# Nanobody variants against a Bacteroidota putative endonuclease

The nanobody covers a largely hydrophobic surface on its target, a putative endonuclease from Bacteroidota. This surface comprises the target's N-terminus, one face of a helix, and a strand with the loop that follows it. The structures and effects on binding described here may be plausible, but all are computed and none is measured.

Target sequence: MPYTVYILYSTKNEKIYIGFTSNLIERFKSHNYLSRESWTVRYRPWEVIYCEYFIDKADAMKRERALKSGQGRNWIHQKIIMEYHCIEFISA

Starting nanobody: QLQLVESGGGLVQPGGSLRLSCEASGFPVSTYLTYWYRQAPGKQRELVAFITPQGNIQYADSVKGRFTISRDNAKNTVYLQMNSLRPEDTAIYYCVTDRIYRGILYEYWGKGTPVTVSS

The two are predicted to dock like this:
């Protein structure tokens, strides 16, 4: 699996989580089911709403930092979360 | 049922070429991340190349300039064109797709196609 910068959304709690991983399958299971001690446990369930993929770990880390900035978080709320909700309605 | 079928592997001399195919069924290949990885005997698996739904493409440094990933939506197939093959490219090549559906990540694997580069 490519290095993955990902955004989780908890619709019920209106929370986001921004991370990167080399294995999103396992990391998502940890956030949503298996971990007992992380901050993310409190806000389950989580959905994957966005991914970006990288061959290079350093590029993934740089992108994760950019998304965690004030400008990055504003972009997530204004565009990514809005588009996710729109896709959900269209699928219904 | 979602399936991936790889083909096009075989024995080839150094400097030769092969084209690997990954045919998807049960879903449009254009809507998911598709990537090739390879595993040589006694080595860890290596990510070779990927193509995103948006058409963004990246290559490992070890294959850049020699390998080309492409997608044919009409045939629902992703290709890996491998040129200037070296003995170090000998491996089993796997096609993998990652899909996000209603916030859940799913991953589908092909069975692999062996490639041998030897004189």

Residues are numbered sequentially along each chain, not by an antibody scheme. Each variant makes one substitution in the best design so far, initially the starting nanobody, and is compared with that design.

## 1. Glu107Tyr

Glu107, in the binder's CDR3, rests against Ile25 on the target helix. With tyrosine here, the variant is expected to be a weaker binder. Its placement on the target is uncertain, but one possibility is that a rigid ring fits less easily than the flexible glutamate.

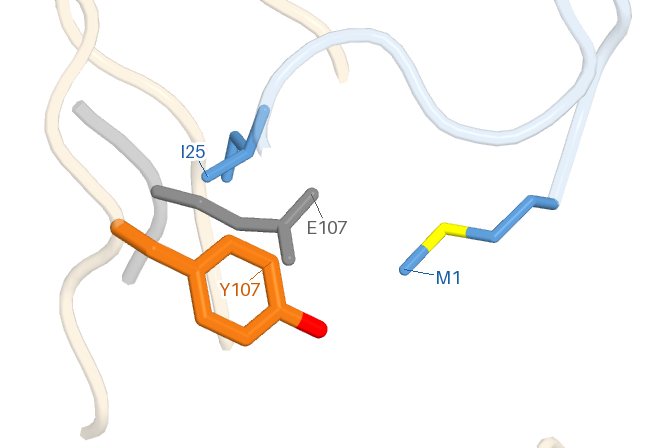
Glu107Tyr with target Met1 and Ile25; close-ups show the old side chain in gray, the new one in orange and target residues in blue. Each close-up shows one of several predicted models, with close polar atoms joined by dashes; the text counts only contacts that most of the models share.

## 2. Arg102Gly

Arg102 of CDR3 only grazes target Glu47 and Tyr84. Removing its side chain is expected to leave affinity about the same, and arginine stays. The glycine variant has no reliable modelled position, though the result suggests that the arginine contributes little.

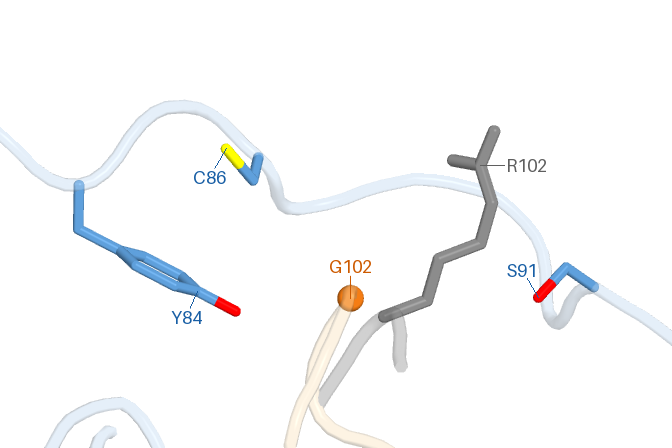
Arg102Gly, shown with target Tyr84, Cys86 and Ser91.

## 3. Asp98His

Histidine replaces the CDR3 residue Asp98, which makes marginal contact with target Met1. No real change in affinity is expected. The histidine does pack against Met1, but this contact from another polar side chain apparently adds little.

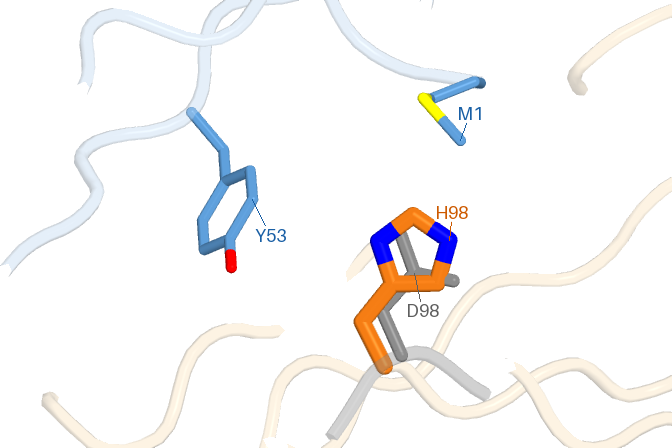
Asp98His alongside Met1 and Tyr53 of the target.

## 4. Ile104Thr

Ile104 in CDR3 lies against Phe28 of the target helix. The variant with the smaller, more polar threonine is expected to bind about equally well. Threonine still meets Phe28, so its similarly branched shape may be enough here.

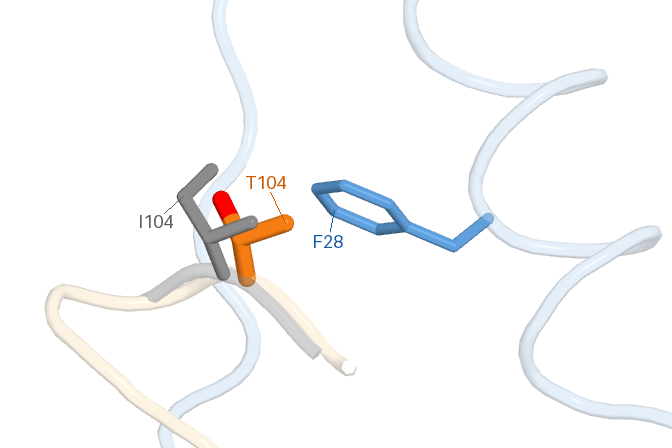
Ile104Thr with the target's Phe28.

## 5. Ile100Leu

This substitution shifts the branch point of Ile100, a CDR3 side chain that contacts target Val48. Expected affinity is essentially unchanged. Leucine keeps the Val48 contact, while binder Ile104 loses its packing against target Phe28, which suggests that the latter contact is not critical.

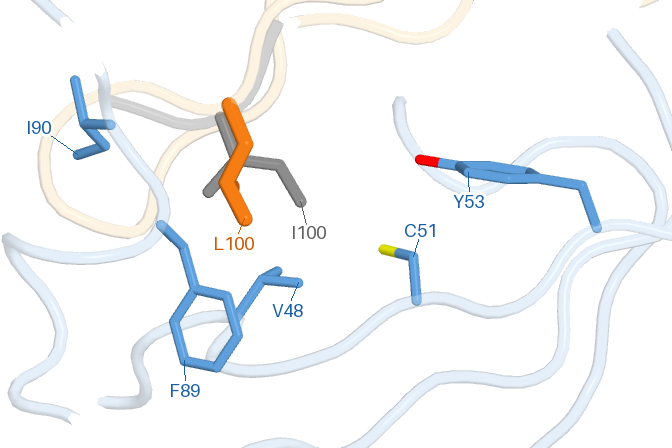
Ile100Leu among target Val48, Cys51, Tyr53, Phe89 and Ile90.

## 6. Leu33Phe

In CDR1, Leu33 sits against target Pro2 and Tyr53. Enlarging it to phenylalanine is expected to reduce affinity. The variant's contacts cannot be assigned with confidence. Since both side chains are hydrophobic, the likely difficulty is the size or shape of the ring.

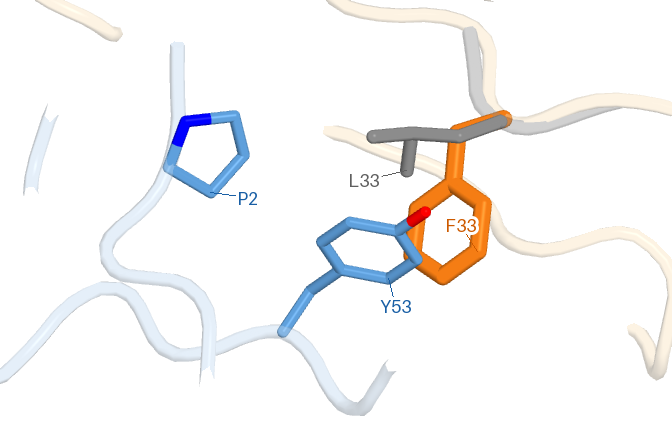
Leu33Phe laid onto the earlier design's pose, with target Pro2 and Tyr53.

## 7. Tyr35Trp

Tyr35 of CDR1 covers Met1 and Pro2 at the target's N-terminus. With tryptophan, the nanobody is expected to be neither a stronger nor a weaker binder. The modelled complex is too uncertain to show whether the larger ring keeps those contacts.

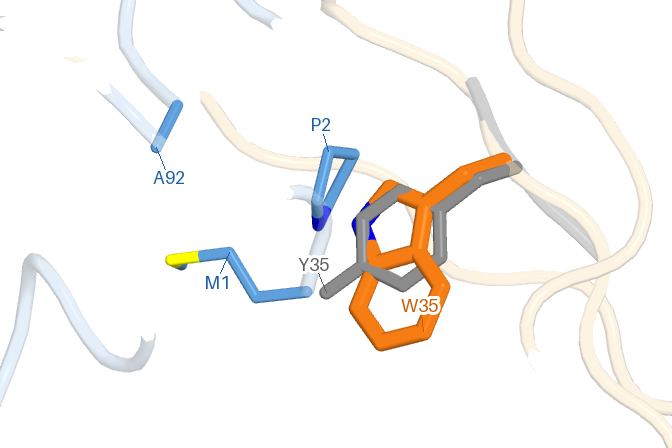
Tyr35Trp, shown with target Met1, Pro2 and Ala92.

## 8. Thr31Arg

Thr31, also in CDR1, has no consistent contact with the target. A long, positively charged arginine is expected to make little difference to affinity. It just brushes target Glu88, probably too loosely for the opposite charges to matter.

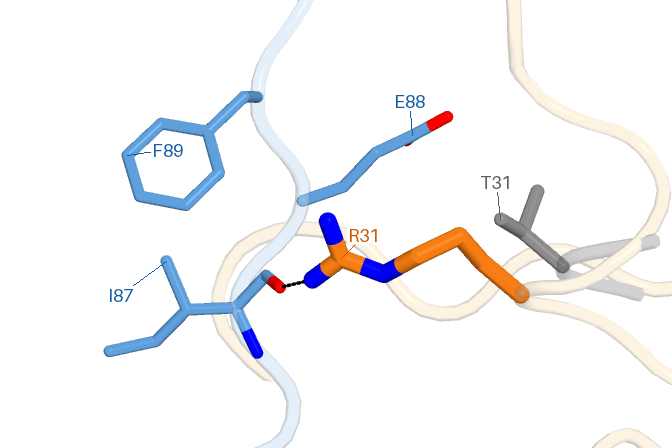
Thr31Arg with Ile87, Glu88 and Phe89 of the target.

## 9. Glu107Met

Methionine replaces the CDR3 glutamate that rests on target Ile25, removing the charge but keeping a flexible chain. Affinity is expected to stay roughly level. The nanobody is modelled in a different pose, however, with Met107 against target His77, Ile81 and Ile87. The result therefore says little about how methionine suits the original site.

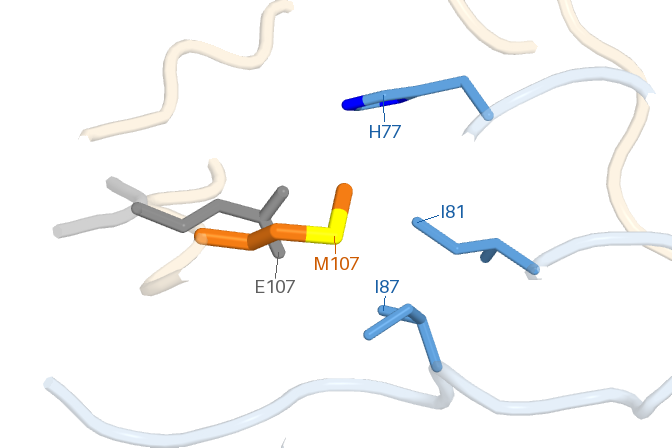
Glu107Met with target His77, Ile81 and Ile87, the old binder laid onto the new pose.

## 10. Arg102Lys

Lysine preserves the positive charge of Arg102, the CDR3 residue in glancing contact with target Glu47 and Tyr84. This variant is expected to be a comparable binder, though its position is unresolved. With glycine and lysine both tolerated, the side chain here seems to matter little.

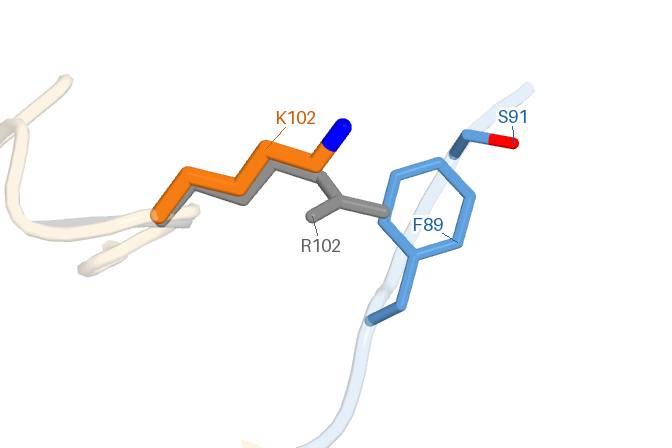
Arg102Lys, shown with target Phe89 and Ser91.

## 11. Glu107Phe

Glu107, in contact with target Ile25, now becomes phenylalanine. The substitution is expected to reduce affinity, and no dependable arrangement of the complex emerges. Tyrosine also does poorly at this CDR3 position while methionine does not, which points to aromatic bulk more than to loss of charge.

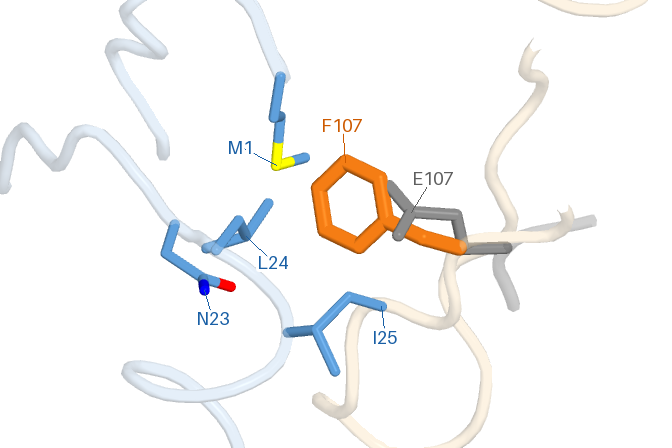
Glu107Phe laid onto the earlier design's pose, with target Met1, Asn23, Leu24 and Ile25.

## 12. Asp98Glu

Glutamate lengthens the acidic side chain of Asp98, which scarcely reaches target Met1 from CDR3. The expected effect on affinity is negligible. Glu98 packs against Met1, but binder Gly103 loses its backbone hydrogen bond with target Val48, and binder Ile104 comes off target Phe28. The gain and losses may offset each other.

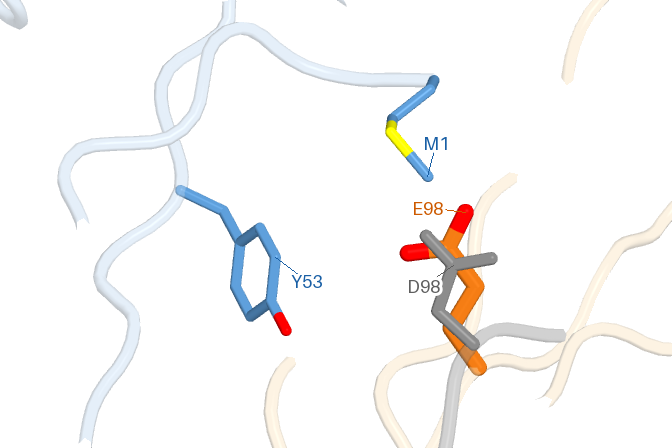
Asp98Glu with the target's Met1 and Tyr53.

## 13. Phe50Val

Phe50 in CDR2 spans target Pro2, Tyr53, Phe54 and Ile55. Cutting it back to valine is expected to give a weaker binder, so the starting nanobody remains the best design so far. The variant cannot be placed reliably, but valine is presumably too short to cover the same hydrophobic patch.

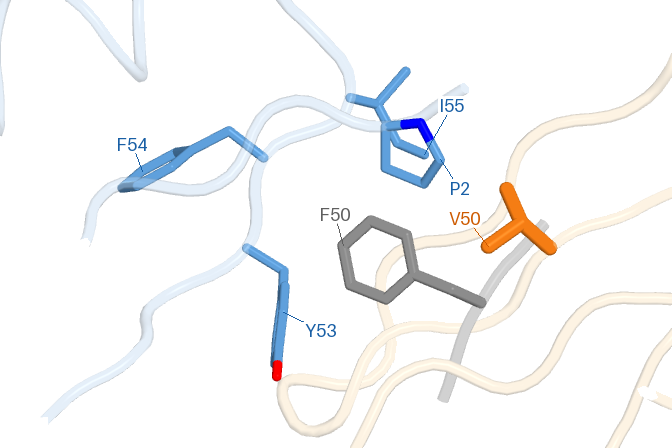
Phe50Val among target Pro2, Tyr53, Phe54 and Ile55.

## 14. Asp98Leu

Leucine replaces Asp98, the CDR3 residue on the fringe of target Met1, with a nonpolar side chain of similar shape. This substitution is expected to enhance affinity and is carried forward.

Leu98 packs against target Met1, Ile25 and Tyr53, and binder Leu105 gains contacts with target Phe28 and Val48. Histidine and glutamate also reach Met1, without a predicted benefit. The advantage thus probably comes from filling the wider hydrophobic site with a group that is easily stripped of water.

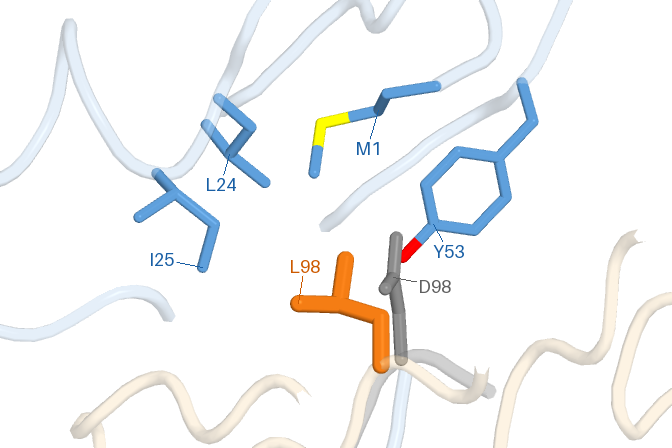
Asp98Leu with target Met1, Leu24, Ile25 and Tyr53.

## 15. Thr52Asp

Thr52 of CDR2 lightly touches target Tyr53. With aspartate here, the nanobody is expected to be a stronger binder, and it becomes the best design so far. Asp52 packs against Tyr53. That closer fit may help, although the contacts do not explain why a negative charge should suit the position.

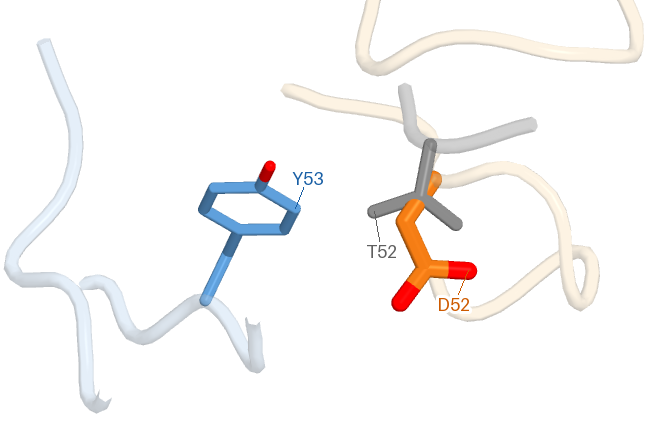
Thr52Asp beside the target's Tyr53.

## 16. Gln58Leu

Gln58 in CDR2 hydrogen-bonds to the backbone of target Ile55 and also packs against that residue. Changing it to leucine is expected to reduce affinity sharply, so glutamine is retained. The variant's binding geometry is unclear. Leucine's side chain cannot form the hydrogen bond, which likely helps anchor this part of the interface.

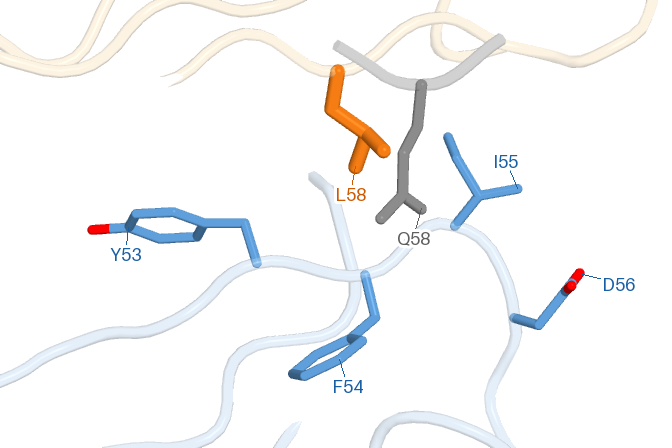
Gln58Leu, shown with target Tyr53, Phe54, Ile55 and Asp56.

## 17. Leu105Pro

Leu105 of CDR3 contacts target Leu24, Ile25, Phe28 and Val48. The proline variant is expected to be a much stronger binder, and the substitution is kept.

Pro105 touches the same target residues, while binder Leu98 regains packing against target Met1, a contact that is not steady in the preceding best design. These contacts alone hardly account for so large an effect. Proline restricts the backbone, and it may hold CDR3 in a shape that fits the target.

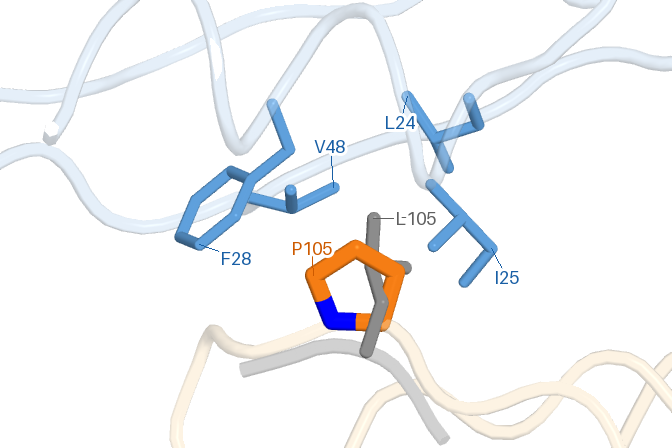
Leu105Pro among target Leu24, Ile25, Phe28 and Val48.

## 18. Gly103Ala

Gly103 in CDR3 forms a backbone-to-backbone hydrogen bond with target Val48. Adding a methyl group to make alanine is expected to reduce affinity, and glycine stays. Ala103 keeps the bond and adds packing against target Glu47, so lost contacts do not explain the result. The loop may need a backbone conformation that glycine adopts more easily.

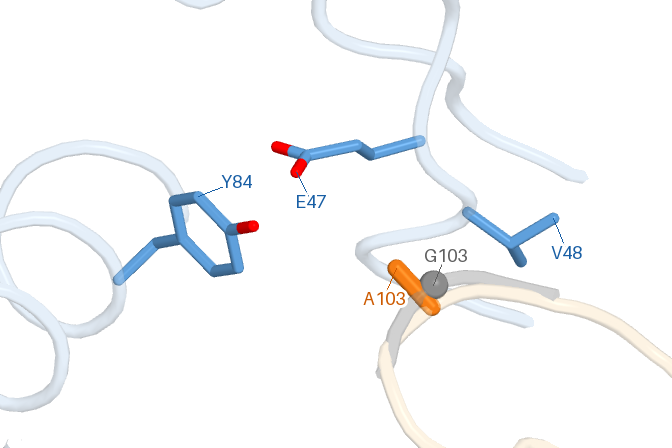
Gly103Ala with target Glu47, Val48 and Tyr84.

## The best design overall

The best design combines Thr52Asp, Asp98Leu and Leu105Pro. It is expected to be a much stronger binder than the starting nanobody, and its interface is predicted with confidence.

Final sequence: QLQLVESGGGLVQPGGSLRLSCEASGFPVSTYLTYWYRQAPGKQRELVAFIDPQGNIQYADSVKGRFTISRDNAKNTVYLQMNSLRPEDTAIYYCVTLRIYRGIPYEYWGKGTPVTVSS

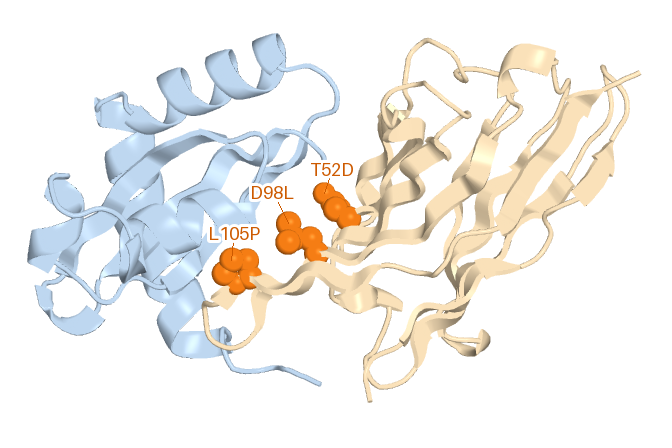
The whole final complex, with the target in pale blue, the binder in pale orange and the side chains that differ from the start as orange spheres.

## What this target wants from a binder

The predictions favor a CDR3 that presents nonpolar side chains to the target's helix and strand. Leucine suits binder position 98, where it meets target Met1, Leu24, Ile25 and Tyr53 in the final complex. Proline suits position 105, against target Leu24, Ile25, Phe28 and Val48. Glycine is preferred to alanine at 103, where the binder's backbone pairs with that of target Val48.

Around target Pro2 and Tyr53, side-chain size appears to matter: the predictions favor leucine at binder position 33 and the larger phenylalanine at 50. Aspartate at 52 adds contact with Tyr53, and glutamine at 58 supplies a hydrogen bond to the backbone of target Ile55. The framework takes part too, through residues not varied here: binder Tyr37 hydrogen-bonds to the backbone of target Met1, and binder Leu47 lies against target Pro2 and Ile55.

The substitutions tried at binder positions 31, 35, 100, 102 and 104 make little predicted difference. The changes to avoid are aromatic rings at 107, phenylalanine at 33, a small side chain such as valine at 50, alanine at 103 and, above all, exchanging the hydrogen-bonding Gln58 for a nonpolar residue such as leucine.